The target is the Immunity protein 35 domain-containing protein from Hymenobacter.

Target sequence: MLSFEEAYLIALCELEKLNANSYGDPYAVTDCVLVDKHILTKPYGWIFVYNSKRFLETKDIGYGLLGNAPFIVNRYDGSVTVTSTAHELKHYLAEYEKEHGY

Starting minibinder: SKEELIEEKKKEIKEAQEKGEPIDPADNPRVSREVKKAIREAEEEGKLIIVDEDDGITVVETDDKLIFIVEKDGVLSVVIIPLN

Predicted structure:
């Protein structure tokens, strides 16, 4: 089972991938950070939210990453599951819980 | 009117969020780029941009559509309404 600190490190690694993955796109958001105040804790893991540091500091929507779906880090196996912005987060958490029997 | 359509759609978005019903956001990265370009162009042309911080909604008008950018709990989603 993962500690929160181990899960947070996994989440930071996911952000490094996101920030590296859009070379050459002038509209790419490459300054994503975790938003600690929006982390959700569940018996089975944690849900992390992220967006551009510049957007978070300025509230200027032009800097924001749109469709920045939260992701789940599973405490038992460290797997990462990305949700979607098509529904509220609770919808995807309910699906995840049903699928895993949580 | 356009103002009435905007207010009506903002109300629909808020009600859907409260019920956990689907909003139809454009979460495709390509659409995200197009929306950000539209924001910049609207600012340059002096077109309508409305920011409603209390509801977490920003509205951007282009020539042929209204783009709603919806923020909730740090998540940005998009709803696009054609004008024609």
């Amino acid at each position: 089972m993962l500690s929160f600190e181990e899960a947070y490190l996994i989440a930071l690694c996911e952000l490094e991938k996101l920030n590296a993955n859009s070379y050459g796109d002038p509209y790419a958001v490459t300054d994503c950070v975790l938003v600690d105040k929006h982390i959700l804790t569940k018996p089975y893991g944690w849900i992390f939210v992220y967006n551009s540091k510049r957007f978070l500091e300025t509230k200027d929507i032009g800097y924001g990453l749109l469709g920045n779906a939260p992701f789940i880090v599973n405490r038992y196996d460290g797997s990462v599951t990305v949700t979607s912005t098509a529904h509220e987060l609770k919808h995807y958490l309910a699906e995840y819980e049903k699928e895993h029997g949580y | 009117s356009k103002e009435e359509l905007i207010e009506e759609k903002k109300k629909e978005i808020k009600e859907a969020q409260e019920k956990g019903e689907p909003i139809d956001p454009a979460d495709n990265p390509r659409v995200s780029r197009e929306v950000k370009k539209a924001i910049r162009e609207a600012e340059e042309e002096g077109k309508l941009i409305i920011v409603d911080e209390d509801d977490g909604i920003t509205v951007v008008e282009t020539d042929d559509k209204l783009i709603f950018i919806v923020e909730k709990d740090g998540v940005l989603s998009v709803v696009i309404i054609p004008l024609n």

All structures and binding outcomes here are computed predictions, not measurements.

## Round 1: Arg33Asn + Leu76Thr

Binder Arg33, on helix 2, salt-bridges target Asp25 and lies against Tyr27. Binder Leu76, on strand 4, touches target Phe55, Ile61, Gly64 and Leu66. What happens when both become small and polar?

Prediction: Binding is much weaker. No reliable pose emerges, so contacts cannot be compared. Losing the charge, the hydrophobic bulk or both could be responsible.

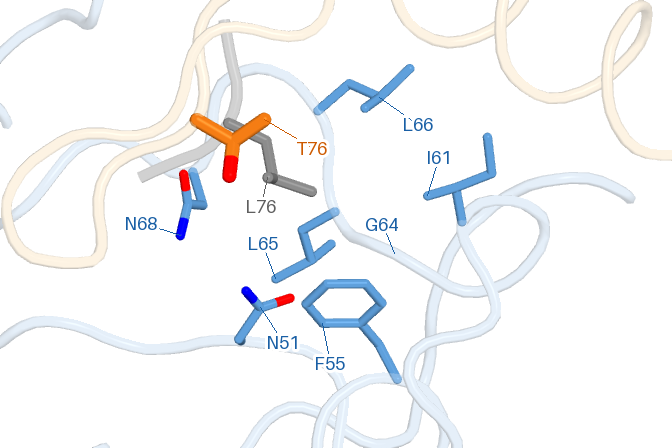
Leu76Thr near target Phe55, Ile61 and Leu66, with the old side chain gray, the new one orange and target residues blue. Each close-up shows one of several predicted models, with close polar atoms joined by dashes; some don't hold up in repeat predictions, and the text doesn't count them.

## Round 2: Glu43Gln

Binder Glu43, on helix 2, sits near the like charge of target Asp60. Does neutralizing it matter?

Prediction: Affinity is essentially unchanged, and the parent stays. Gln43 hydrogen-bonds to Asp60, but this spot apparently contributes little.

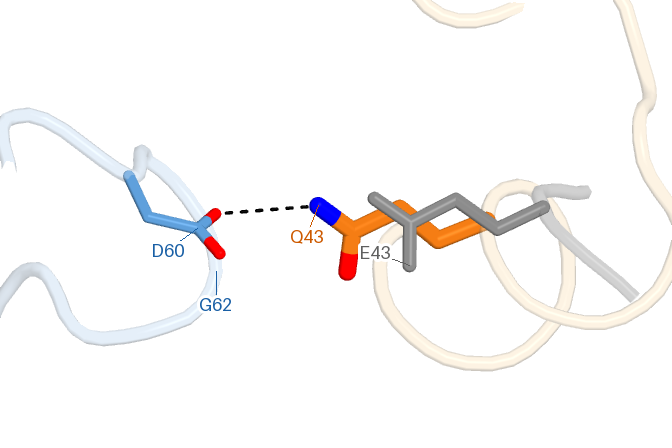
Glu43Gln beside target Asp60 and Gly62.

## Round 3: Val35Phe + Asp73Leu

Binder Val35, on helix 2, rests on target Leu66, while the binder's loop residue Asp73 grazes target His38 and Val49. How do two larger hydrophobic side chains fare?

Prediction: The pair is harmful. Leu73 settles against His38, but Phe35 finds no stable contact. The ring may fit poorly where valine sat, though either edit could be at fault.

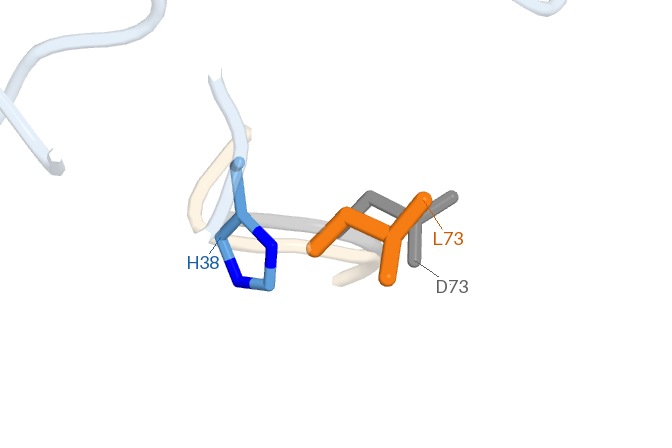
Asp73Leu beside target His38.

## Round 4: Gln17Arg + Ser32Leu

Binder Gln17, on helix 1, only brushes target Glu88, and binder Ser32, on helix 2, only brushes target Leu66. What do longer side chains do here?

Prediction: Affinity is higher, and this design becomes the parent. Arg17 lies against Glu88 and Leu32 against Leu66. A positive charge near an acid and a hydrophobic partner for leucine both make sense, but their shares cannot be separated.

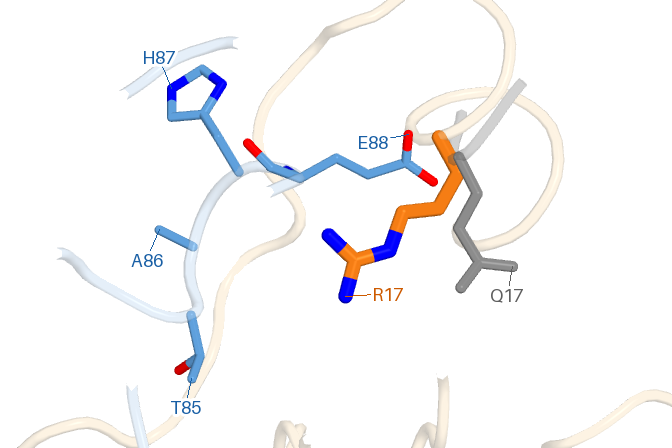
Gln17Arg with target Thr85, Ala86, His87 and Glu88.

## Round 5: Val75Gln

Binder Val75, on strand 4, contacts target Pro70. How does a longer, polar residue compare?

Prediction: Binding is weaker. Gln75 keeps Pro70 and adds target Thr85, so the contacts do not explain the drop. Possibly the strand prefers a compact, beta-branched residue.

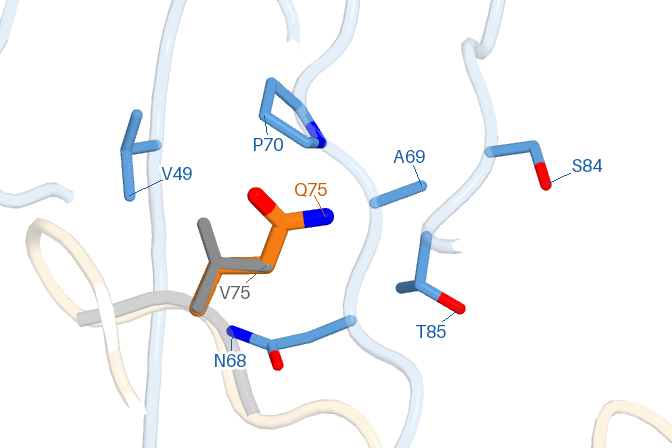
Val75Gln near target Pro70 and Thr85.

## Round 6: Lys36Leu

Binder Lys36, on helix 2, hydrogen-bonds to the backbone of target Gly62, Tyr63 and Gly64 and leans on Tyr63. What comes of trading those bonds for a hydrophobic side chain?

Prediction: The edit is helpful and is carried forward. Leu36 contacts target Gly62 and Leu66. Binder Ile39 now reaches target Ile61, and binder Arg40 bonds to the Gly62 backbone. Leucine probably fits this partly nonpolar surface without the cost of stripping water from a charge.

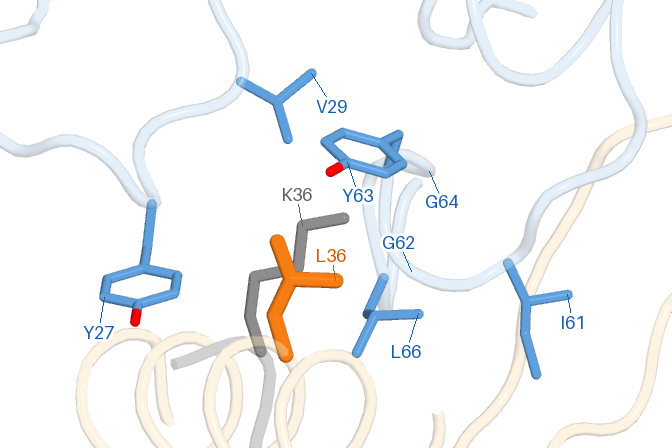
Lys36Leu near target Gly62, Tyr63, Gly64 and Leu66.

## Round 7: Leu36Phe + Asp73Glu

In the new parent, binder Leu36 touches target Gly62 and Leu66, and binder Asp73 touches target His38. What if both grow?

Prediction: Affinity is lower. Phe36 shifts to target Tyr27, Val29, Tyr63 and Gly64, Glu73 only skims His38, and binder Leu32 leaves Leu66. The ring may displace the helix, though Glu73 could contribute too.

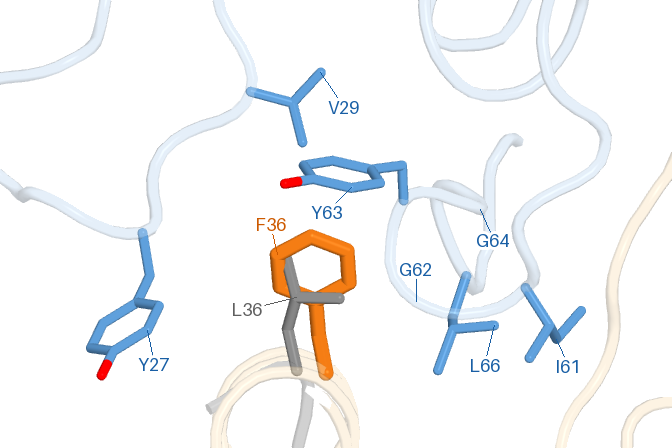
Leu36Phe among target Tyr27, Val29, Tyr63, Gly64 and Leu66.

## Round 8: Glu71Lys + Leu76Val

Binder Glu71, on strand 3, lies against target Phe55. Binder Leu76 covers target Phe55, Gly64 and Leu66. What follows from reversing one charge and shortening the leucine?

Prediction: Binding is far weaker. Val76 keeps Leu66 and the backbone bonds to target Gly67 and Asn68, but neither new residue holds Phe55. Uncovering that ring is a plausible cause.

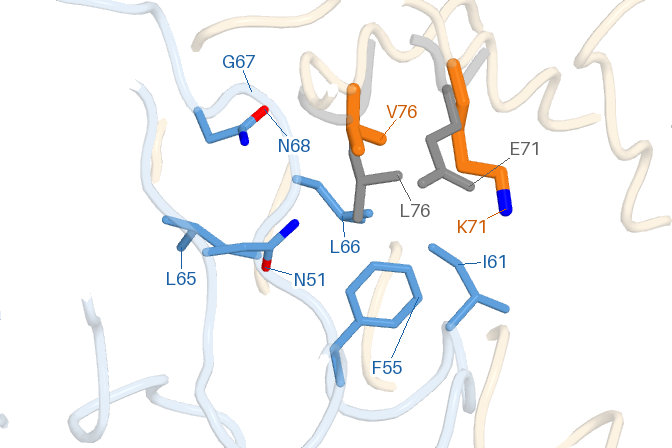
Leu76Val + Glu71Lys near target Phe55, Leu66, Gly67 and Asn68.

## Round 9: Lys37Leu

Binder Lys37, on helix 2, runs along target Tyr27. What does leucine do in its place?

Prediction: The edit is very harmful. Leu37 still touches Tyr27, but binder Arg33 loses that ring and binder Arg40 loses its bond to the target Pro26 backbone. Lysine's flexibility or charge may help seat its neighbours.

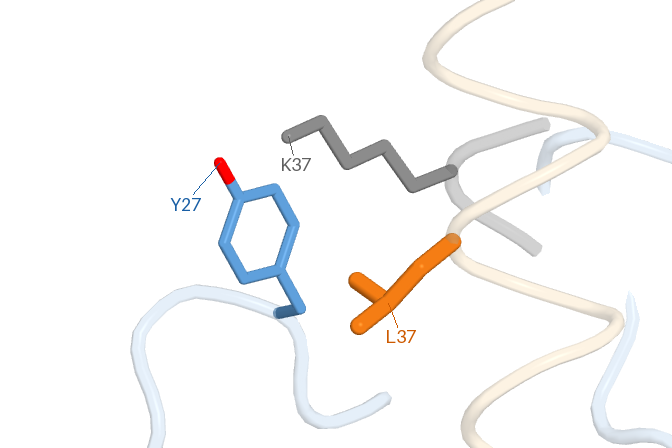
Lys37Leu beside target Tyr27.

## Round 10: Val35Tyr + Glu43Lys

Binder Val35 contacts target Leu66, and binder Glu43 faces target Asp60. How does the binder respond to a ring at one and a positive charge at the other?

Prediction: Affinity is much lower. Lys43 forms a salt bridge with Asp60, but Tyr35 hardly reaches Leu66. As in round 3, a ring at 35 gives up valine's contact, making it the likelier cause, though it is never tested alone.

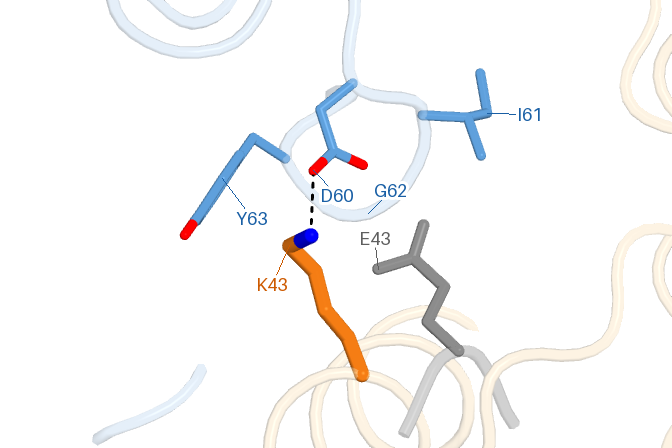
Glu43Lys near target Asp60, Ile61, Gly62 and Tyr63.

## Round 11: Pro22Gly + Leu32Ile

The binder's loop residue Pro22 sits on target Ala86 and His87, and binder Leu32 on target Leu66. What is the effect of a more flexible loop and a rebranched side chain?

Prediction: Binding is much weaker. Gly22 offers only a backbone hydrogen bond to His87, and binder Ile23 stops packing against Ala86. Since Ile32 still meets Leu66, the loss of proline's rigid ring is the more tempting explanation.

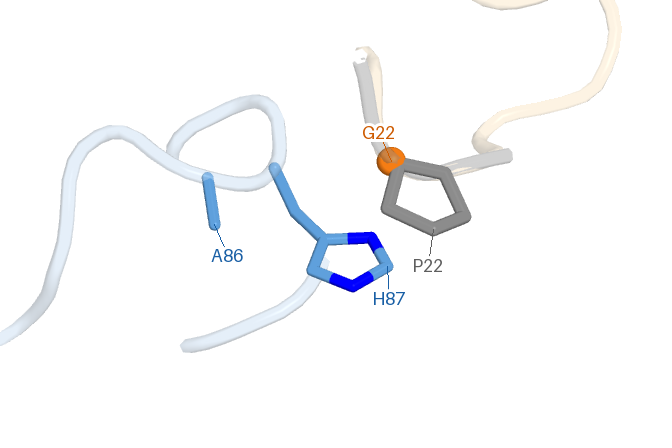
Pro22Gly beside target Ala86 and His87.

## Round 12: Ile23Phe

Binder Ile23, in the same loop, nestles against target Ala86 and shares a backbone hydrogen bond with it. How does phenylalanine compare?

Prediction: Affinity is far lower. Phe23 has no lasting target contact, and binder Pro22 also loses Ala86. The larger ring seems to unseat the loop.

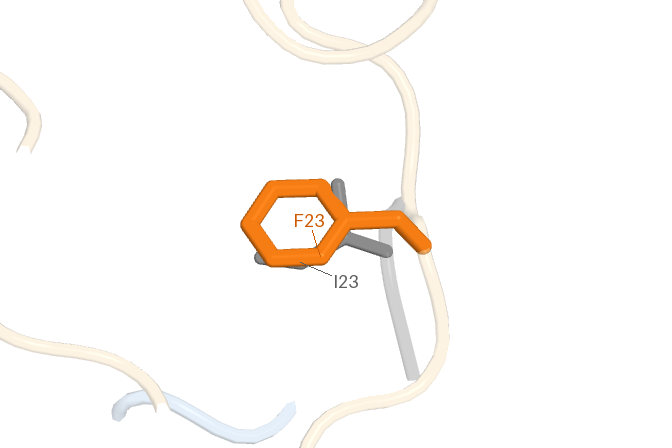
Ile23Phe with the old binder overlaid on the new pose, and no target residue near enough to draw.

## Round 13: Lys72Glu + Val75Thr

Binder Lys72, on strand 3, salt-bridges target Glu88, and binder Val75 touches target Pro70. What do a charge reversal and an added hydroxyl bring?

Prediction: Binding is stronger, and both edits join the parent. Glu72 scarcely meets Glu88, and Thr75 makes only light contacts. Binder Arg17 gains target His87, and binder Ser77 packs against target Thr85. Threonine keeps the branching that glutamine lacked, but the contacts give no clear reason for the gain.

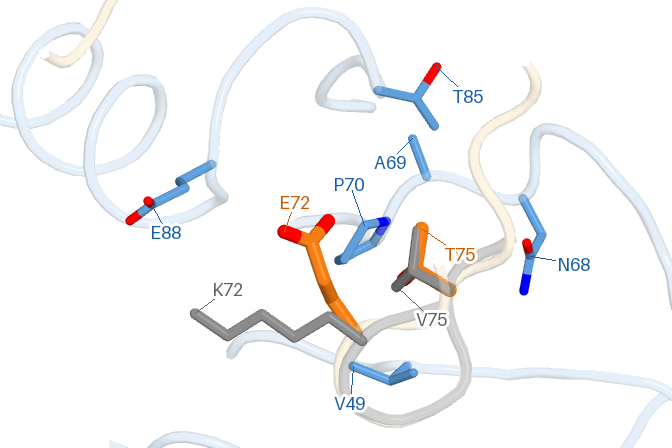
Val75Thr + Lys72Glu near target Pro70, Thr85 and Glu88.

## Round 14: Leu36Thr + Leu76Asn

Binder Leu36 now rests on target Gly62, and binder Leu76 still covers target Phe55, Gly64 and Leu66. How do polar replacements fare?

Prediction: The pair is harmful. Thr36 makes only glancing contacts. Asn76 gains a hydrogen bond to the target Leu65 backbone but loses Phe55 and Gly64. One polar bond probably cannot repay the hydrophobic cover lost at the two sites.

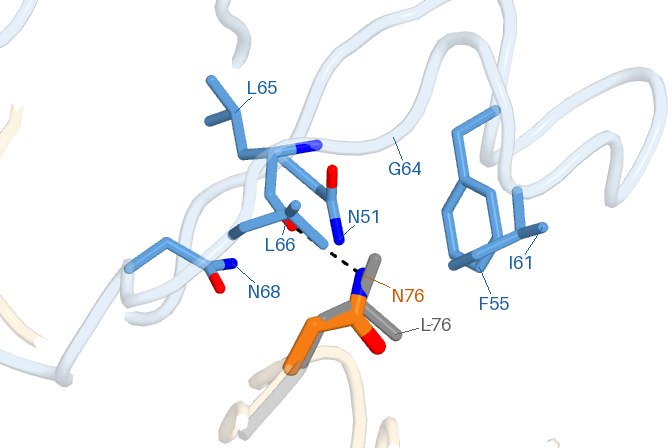
Leu76Asn near target Phe55, Gly64, Leu65 and Leu66.

## Round 15: Arg33Tyr + Ile39Leu

Binder Arg33 pairs with target Asp25 and lies on Tyr27. Binder Ile39, also on helix 2, contacts target Ile61. What happens with tyrosine and leucine instead?

Prediction: Affinity is much lower. Tyr33 keeps both partners, but a hydrogen bond replaces the salt bridge, and Leu39 only grazes Ile61. Either loss could matter.

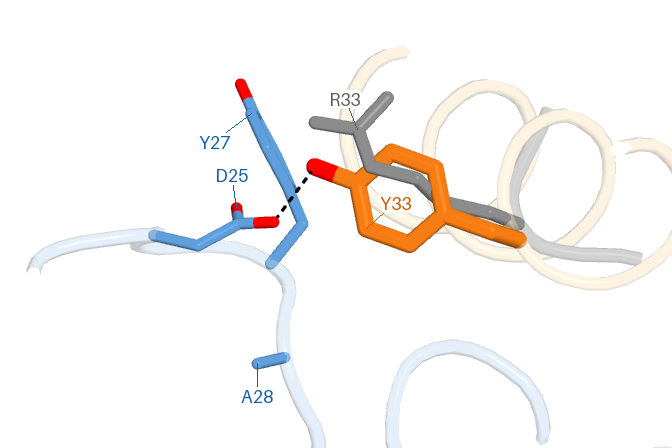
Arg33Tyr beside target Asp25, Tyr27 and Ala28.

## Round 16: Leu32Val + Arg40Met

Binder Leu32 touches target Leu66. Binder Arg40, on helix 2, bonds to the backbone of target Pro26 and Gly62 and lies against Tyr27 and Tyr63. What follows from shortening one and removing the other's charge?

Prediction: Binding is far weaker, with no trustworthy pose. Methionine's side chain cannot donate arginine's hydrogen bonds, and valine may fall short of Leu66, but neither effect is isolated.

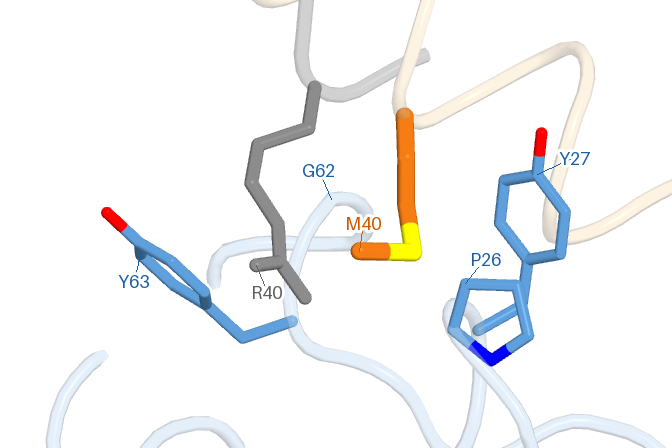
Arg40Met near target Pro26, Tyr27, Gly62 and Tyr63.

## What the predictions favor

The best design comes from round 13 and carries Gln17Arg + Ser32Leu + Lys36Leu + Lys72Glu + Val75Thr. Its modelled interface is confident, and its predicted binding is much stronger than the starting design's.

Final minibinder: SKEELIEEKKKEIKEAREKGEPIDPADNPRVLREVLKAIREAEEEGKLIIVDEDDGITVVETDDKLIFIVEEDGTLSVVIIPLN

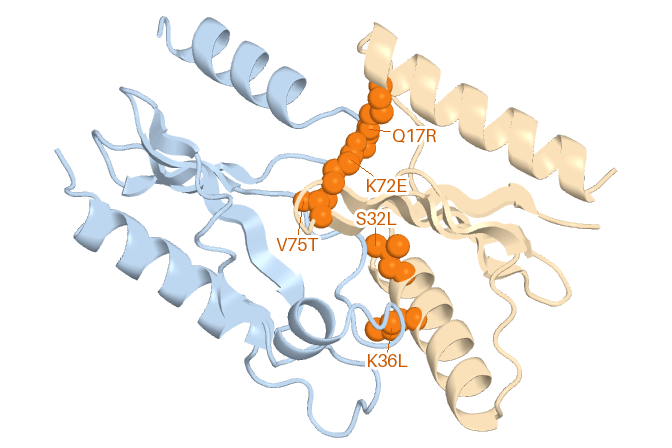
The whole final complex, with the target pale blue, the binder pale orange and side chains that differ from the start as orange spheres.

The predictions favor medium-sized aliphatic side chains over target Phe55, Ile61, Gly62 and Leu66, supplied by binder Leu32, Val35, Leu36, Ile39 and Leu76. Around target Asp25 and Tyr27 they favor long, positive residues: binder Arg33, Lys37 and Arg40. Near target Ala86, His87 and Glu88, they favor the binder's Pro22 and Ile23 loop, with Arg17 alongside. Binder position 75 appears to suit a small, beta-branched residue, while position 43 tolerates losing its charge.

They disfavor aromatic rings at binder positions 23, 35 and 36, smaller or polar residues at 76, and removal of the positive charges around target Tyr27. Much of this rests on paired edits, with the clearest single-edit evidence at 23, 36, 37 and 75. A new hydrogen bond or salt bridge is no guarantee of stronger predicted binding, especially when hydrophobic contact is lost along the way.